# Designing a minibinder against a Tenacibaculum SCP domain

A loop histidine lies at the heart of this site on an SCP domain-containing protein from Tenacibaculum, alongside a β-strand and flanking helices. None of the binders described here has been made or assayed, and all structures and binding effects are computed.

Target sequence: MFTPPKQKFLPIALCLIFFITSCSSSEETVVAAAEEPVVEYIAPSTIENEILNRINDYRVSINLSALNNFNIVKVPALNHTHYMIDEQEISHDGFNDRASYLVENADIVSAAENVASGFTTAESVVDAWIASDGHRANIEGDYNYFDVIARKDSDGHWYYTNIFVKKP

Starting binder sequence: MSNEILEYRVRYTVNGEEIEKILTEEELKKLIRRLREEHPDSKIRIDILAIVRRPDGSVYPQPMAFDEDGEIGRASPQYWVRRR

Co-folded model of the target and the binder:
């Protein structure tokens, strides 16, 4: 299932939606970012929030600044998580494309990515990342924003993509 | 999909000396437990690669990690820096 449009992720205007509808004024409210955060918003799950909070608790415990969630990061992370599920392997395949998307849409200057599968809780995956020198270096890196996607395959096995970015 | 783990290649440091070993899964779990017992107040710093064979016969290294209970899972880090 990996034929995502590598160029234009989503037509921005696809939101929707909504409702547009009875209200009237039509397209002038299209830009109303106030309209449901739909087009670029991916609702976080409980385990995703727990992962993000646990990483920030770690950073604060060693006197680093907490990172801010950044929902646009979930977009390439979601696509990659589905890719890894389809392959039944973790990888960083396409990371340059994920970084390019974030350059174009968020003007980042650097990024890091931690992926995993087989851990069943936020505590387990975050503790495993922190215990690993390479993953911990990403968690401790000079970033200011991050986000994560966690999804299960059809057998109930979790896959994770956690992306950190630096916006100037 | 019947990927098969052939072995684990492990690198860690003890008293400033880097040690490399090739282990089975059982031996790796015992090593993790032992290092945790010897260093109860510090994180265990160990690099783990599983050598995996795919059904088509190709072989690749898979980075691994472990949690506080010693459960082993797949994990891999990467980073990217804009050149301009």
């Amino acid at each position: 299932m990996f034929t995502p449009p590598k160029q234009k992720f989503l037509p921005i205007a696809l939101c929707l939606i909504f409702f547009i509808t009875s209200c009237s004024s039509s397209e002038e409210t299209v830009v109303a970012a106030a309209e449901e955060p739909v087009v670029e918003y991916i609702a976080p799950s409980t385990i995703e929030n727990e992962i993000l909070n646990r990483i920030n608790d770690y950073r604060v415990s060693i006197n680093l600044s907490a990172l801010n969630n950044f929902n646009i990061v979930k977009v390439p992370a979601l696509n990659h998580t589905h890719y890894m599920i389809d392959e039944q392997e973790i990888s960083h395949d396409g990371f340059n494309d994920r970084a390019s998307y974030l350059v174009e849409n968020a003007d980042i200057v650097s990024a890091a990515e931690n992926v995993a599968s087989g851990f069943t809780t936020a505590e387990s995956v975050v503790d495993a990342w922190i215990a690993s020198d390479g993953h911990r270096a990403n968690i401790e890196g000079d970033y200011n924003y991050f986000d994560v996607i966690a999804r299960k395959d059809s057998d109930g096995h979790w896959y994770y993509t956690n992306i950190f970015v630096k916006k100037p | 999909m019947s990927n098969e783990i052939l072995e684990y290649r492990v690198r860690y440091t003890v008293n400033g000396e880097e040690i490399e070993k090739i282990l089975t899964e059982e031996e790796l779990k015992k090593l993790i437990r032992r290092l945790r017992e010897e260093h109860p107040d510090s994180k265990i710093r160990i690099d783990i690669l599983a050598i995996v064979r795919r059904p088509d016969g190709s072989v690749y290294p898979q980075p691994m990690a472990f949690d506080e209970d010693g459960e082993i899972g797949r994990a891999s880090p990467q980073y990217w820096v804009r050149r301009r």

The binder's fifth strand pairs with the target strand spanning V109 to S117 and passes that histidine, H92. Each candidate is built from the best design so far and compared with it.

## G73K

The binder's G73, in strand 5, lies just within reach of target S117 and F119. With lysine here, the candidate is expected to be a much weaker binder, and no reliable complex emerges. Glycine probably permits a close approach that a long side chain obstructs. The change is dropped.

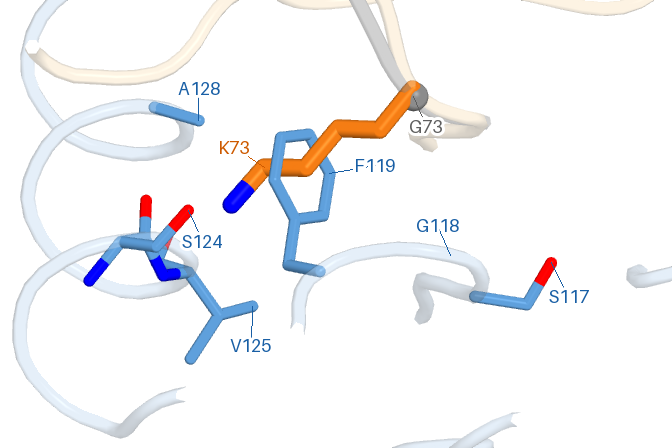
G73K overlaid on the earlier pose near target S117, G118 and F119, with the old side chain gray, the new one orange and target residues blue. Only one of the repeated predictions is pictured each time, with dashes for its possible hydrogen bonds; the text counts only contacts that most of the models share.

## F66Y

In binder strand 4, F66 grazes target F119, D127, A128 and A131. Adding a hydroxyl is predicted to strengthen binding, and this becomes the best design so far. Y66 only brushes A128 and A131, while binder E68 no longer sits close to the like-charged target D127. Less repulsion might help, but the contacts offer no firm explanation.

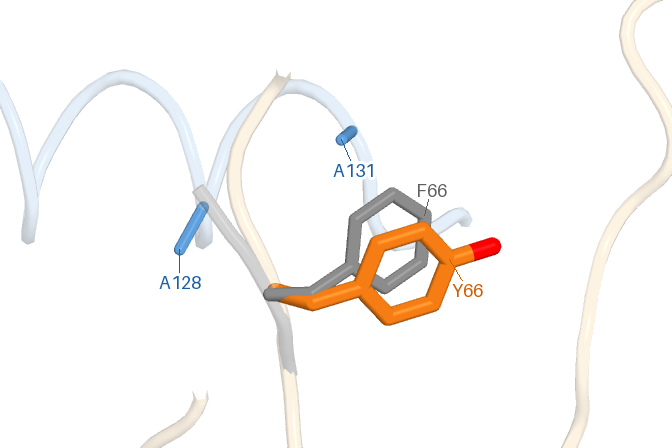
F66Y beside target A128 and A131.

## E71A

The binder's E71, in strand 5, makes only glancing contact with target F119 and S124. Shortening it to alanine is predicted to weaken binding sharply, so glutamate stays. The model finds no convincing placement for the candidate. Such light contacts do not account for the loss, though the glutamate may help position the strand.

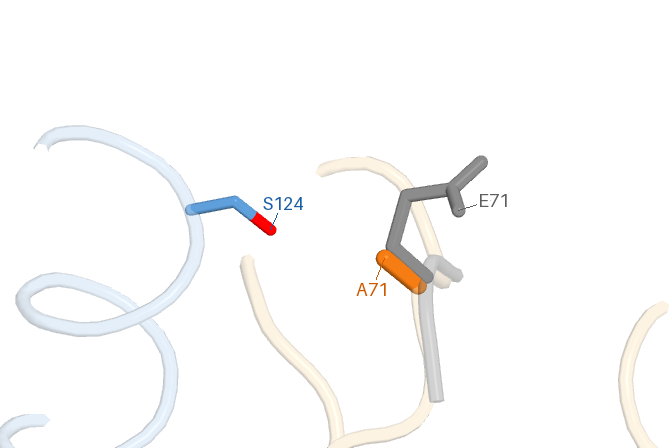
E71A overlaid on the earlier pose near target S124.

## R74Y and S76T

Both positions lie in binder strand 5. R74 rests on target I90 and hydrogen-bonds to the Q88 backbone, S76 bonds to H92 and H135, and their backbones pair with S117 and V115, respectively. The candidate is expected to be a far weaker binder and is discarded. Its position on the target is uncertain. A rigid ring or threonine's extra methyl could disturb the pairing, but their effects cannot be separated.

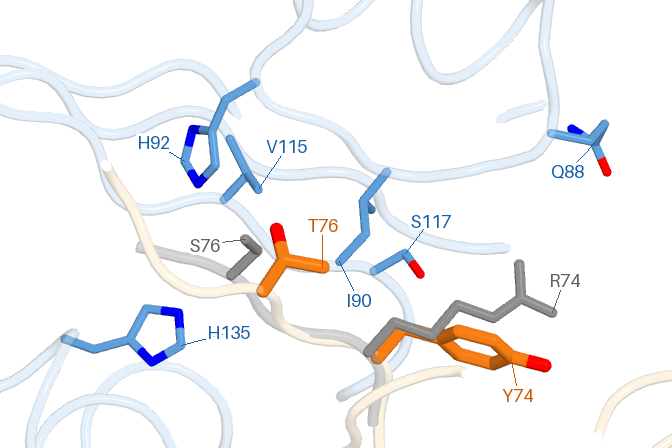
R74Y and S76T among target Q88, I90, H92, V115, S117 and H135.

## V81L

Near the end of binder strand 5, V81 lightly touches target V109 and S110. Leucine leaves predicted binding essentially unchanged and is not adopted. It makes the same faint contacts, suggesting that the extra carbon finds little to pack against.

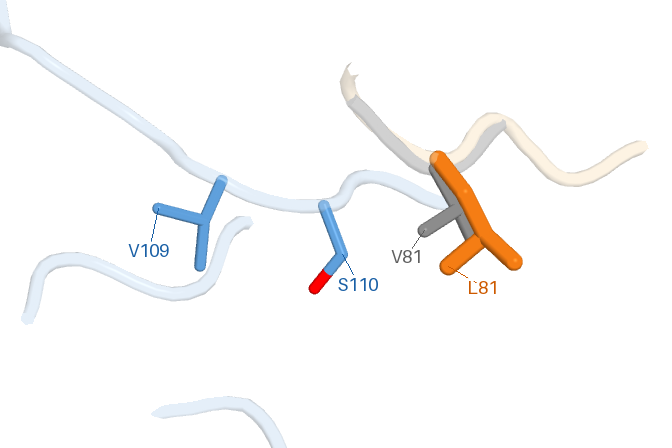
V81L next to target V109 and S110.

## S2Y and V81L

This candidate combines leucine at binder position 81, beside target V109 and S110, with a replacement for S2, an N-terminal loop residue that skims target Q88. The pair is predicted to strengthen binding, and both changes are carried forward.

Y2 packs against target S117, H157 and Y159 and hydrogen-bonds to S117 and the backbones of S117 and G118. The backbones of binder M1 and Y2 also bond to target Q88, while binder R74 loses its bond there. Since V81L alone made no clear difference, the gain probably comes from tyrosine, which supplies both a broad ring and a polar tip.

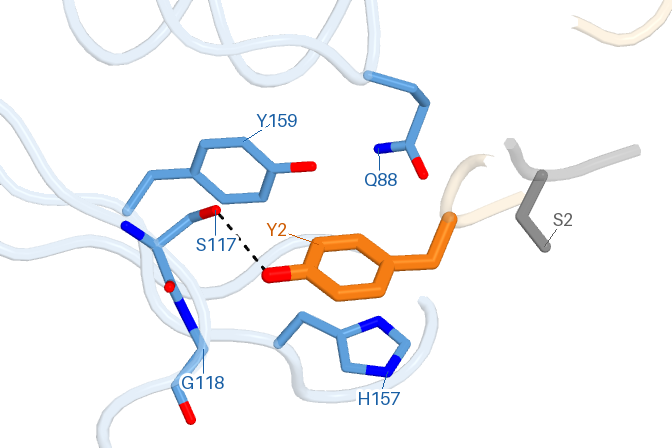
S2Y with target Q88, S117, G118, H157 and Y159.

## R74E

Binder R74 now packs on target I90 and retains its backbone pairing with S117. Reversing its charge is predicted to weaken binding severely, and the change is rejected. No dependable pose remains. Glutamate may cover I90 less well and be repelled by nearby target E89. Like the earlier tyrosine, it lacks arginine's long, flexible, positive side chain.

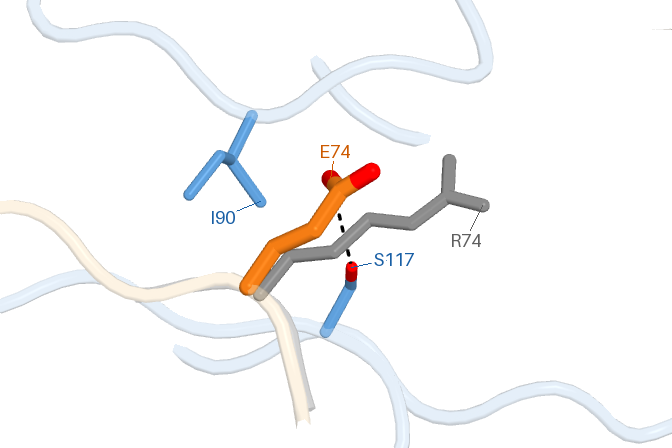
R74E near target I90 and S117.

## E71L and A75W

In the best design so far, binder E71 packs on target F119 and hydrogen-bonds to S124 and the T120 backbone. Farther along strand 5, A75 rests against target H135. Changing both gives a candidate expected to be a much weaker binder, with no trustworthy docking, and neither change is kept. Leucine cannot make glutamate's hydrogen bonds, and tryptophan may be too large for alanine's space. Either could be responsible.

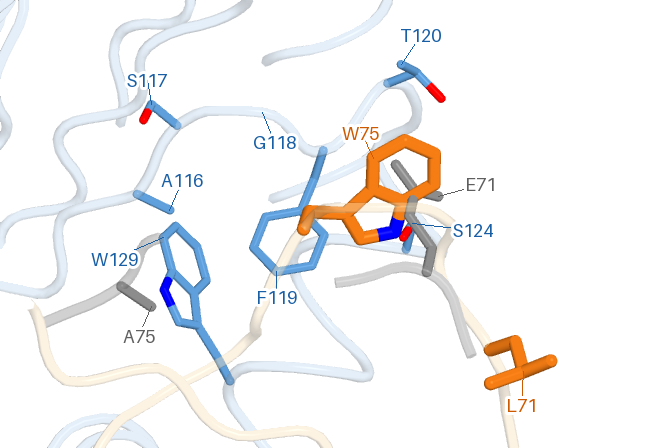
A75W and E71L overlaid on the earlier pose, with target A116 through T120, S124 and W129.

## N3Y

In the binder's N-terminal loop, N3 hydrogen-bonds to the backbone of target Q88. Predicted binding is about the same with tyrosine, so asparagine remains. Y3 packs on target Q88 and E89 and bonds to E89 and the E87 backbone. However, binder M1 and Y2 lose their bonds to Q88, and Y2 loses one to S117. The gains and losses appear to cancel.

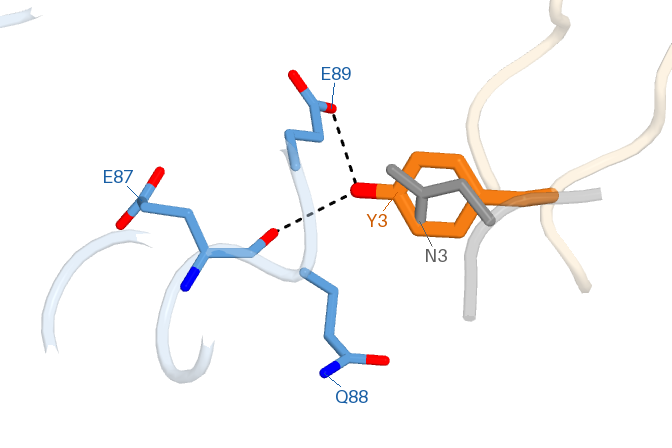
N3Y beside target E87, Q88 and E89.

## I72S

The binder's I72, in strand 5, has only marginal contact with target F119. Serine is predicted to weaken binding greatly and is set aside. The complex can no longer be modelled with confidence. The lost contact explains little, but isoleucine favors strand structure and may support the binder's own fold.

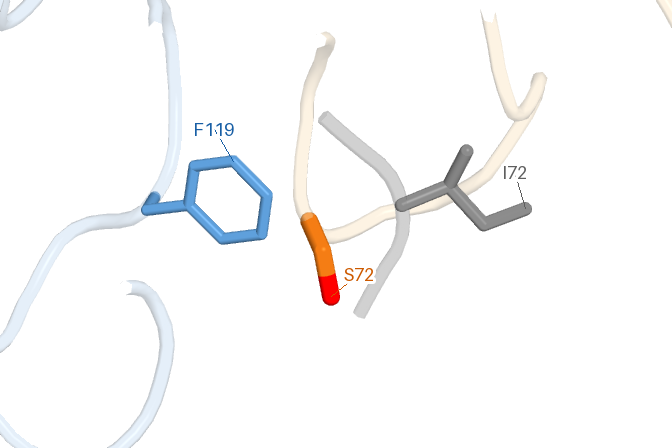
I72S near target F119.

## N3L and E71L

Leucines replace binder N3, which bonds to the target Q88 backbone, and binder E71, which contacts target F119, T120 and S124. A far weaker binder is expected, and the candidate, which lacks a credible pose, goes no further. Both changes remove polar groups. Position 71 is the likelier cause, since alanine there was also damaging and position 3 tolerated tyrosine, but this pair cannot establish that.

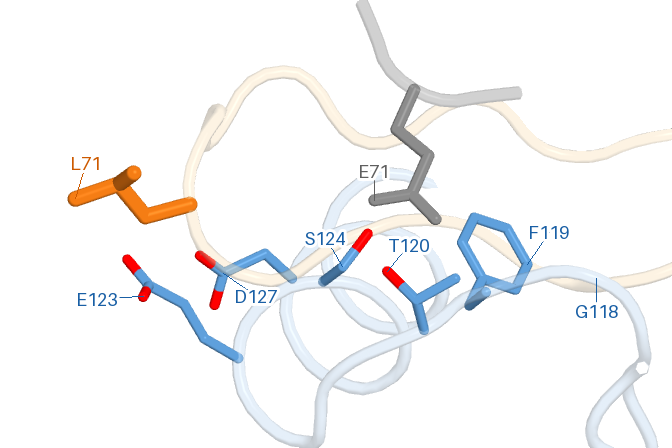
E71L overlaid on the earlier pose near target F119, T120 and S124.

## W80Y

Binder W80, in strand 5, packs against target F95, A99, V103 and S110, and its backbone pairs with A111. The smaller aromatic is predicted to weaken binding, so tryptophan is retained. Y80 keeps the pairing and the contacts with F95 and A99 but no longer packs on V103 or S110. It seems to underfill this largely hydrophobic patch, and new packing of binder D67 on target D127 and A128 does not appear to compensate.

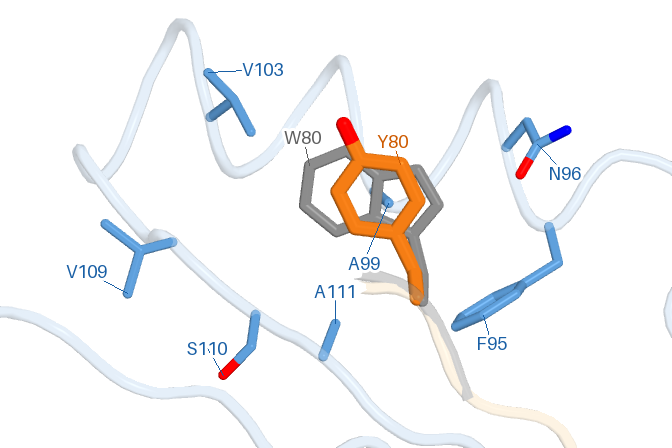
W80Y among target F95, A99, V103, S110 and A111.

## Y79W

Y79, also in binder strand 5, lies against target A112. With tryptophan, the candidate is expected to be neither a stronger nor a weaker binder, and tyrosine stays. W79 still packs on A112 alone, so the larger ring apparently gains little useful surface.

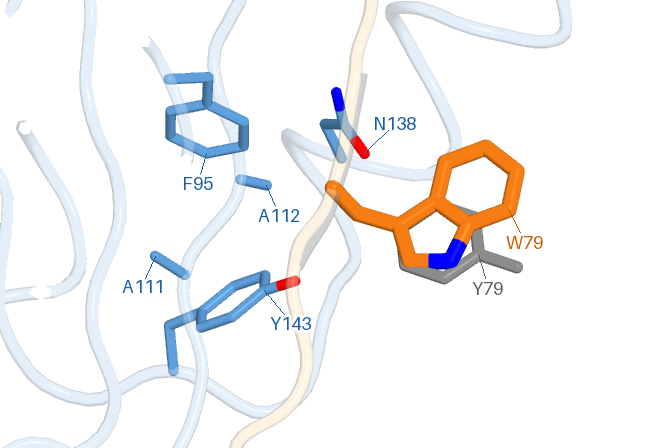
Y79W with target F95, A111, A112, N138 and Y143.

## R54D and E71A

R54, in binder strand 3, forms a salt bridge with target E89, while binder E71 engages target F119, T120 and S124. Together the changes are predicted to weaken binding drastically, and both are abandoned. No well-defined complex results. Aspartate would face a like charge at E89, but its cost is unknown because E71A alone had a similarly large effect in an earlier design.

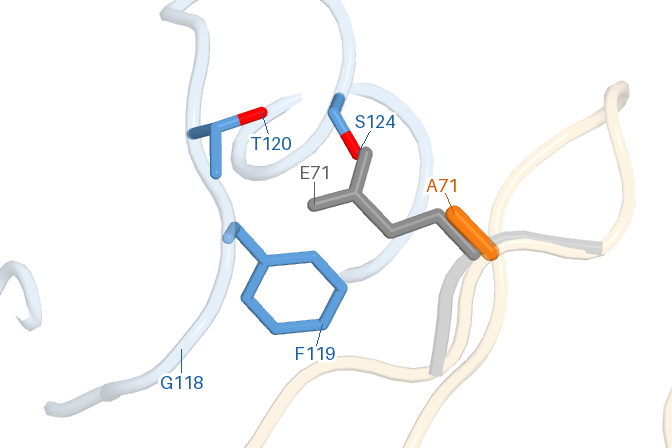
E71A overlaid on the earlier pose near target G118, F119, T120 and S124.

## D67Y and Q78W

D67, in binder strand 4, packs on and hydrogen-bonds to target S124. Q78, in strand 5, lies against target H92 and F95, and its backbone bonds to E113 and N138. Aromatics at both positions are expected to give a much weaker binder and are not kept. The model cannot settle on a binding mode. Either ring might crowd a closely fitted polar contact.

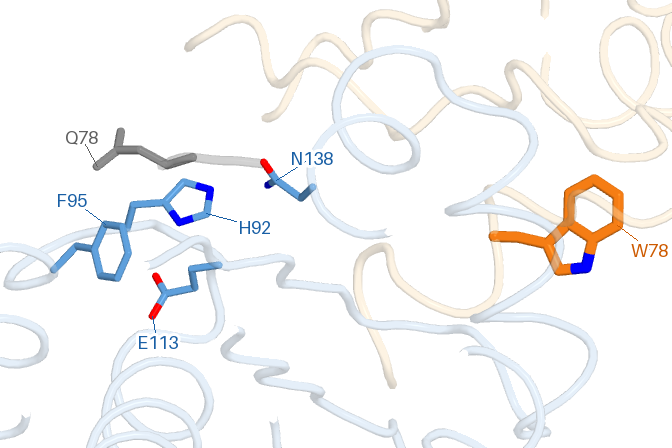
Q78W overlaid on the earlier pose among target H92, F95, E113 and N138.

## The resulting design

The best design overall carries S2Y, F66Y and V81L. It has a confidently modelled interface and is expected to be a much stronger binder than the starting design.

Final binder sequence: MYNEILEYRVRYTVNGEEIEKILTEEELKKLIRRLREEHPDSKIRIDILAIVRRPDGSVYPQPMAYDEDGEIGRASPQYWLRRR

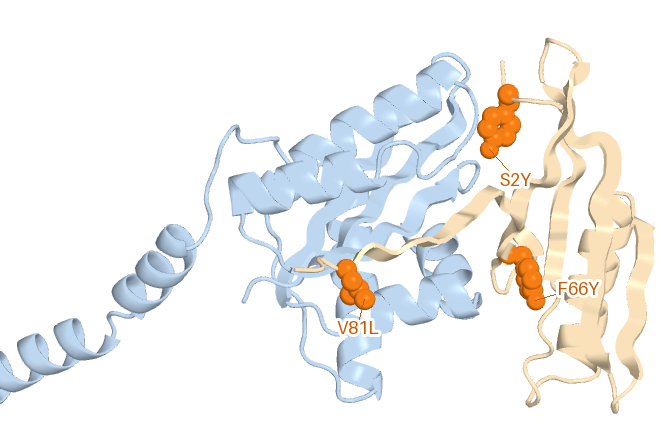
The whole final complex, with the target pale blue, the binder pale orange and side chains that differ from the start as orange spheres.

## What this target wants

The predictions favor a binder strand paired along target V109 to S117, with large aromatics near its ends. Binder W80 fills the patch at target F95, A99 and V103, and Y2 combines packing on H157 and Y159 with hydrogen bonds around S117. Tyrosine is also preferred at binder position 66, for less evident reasons.

Near target F119, the predictions favor keeping binder E71 for polar contacts, I72 for probable structural support and G73 for clearance, with R74 lying over target I90. Binder R54, D67, A75, S76 and Q78 are sensible to retain, although none was changed alone. Extra bulk at binder positions 3, 79 and 81 offers little by itself. The changes to avoid are shrinking binder position 80, removing the carboxylate at 71, placing serine at 72, crowding 73 and putting a negative charge at 74.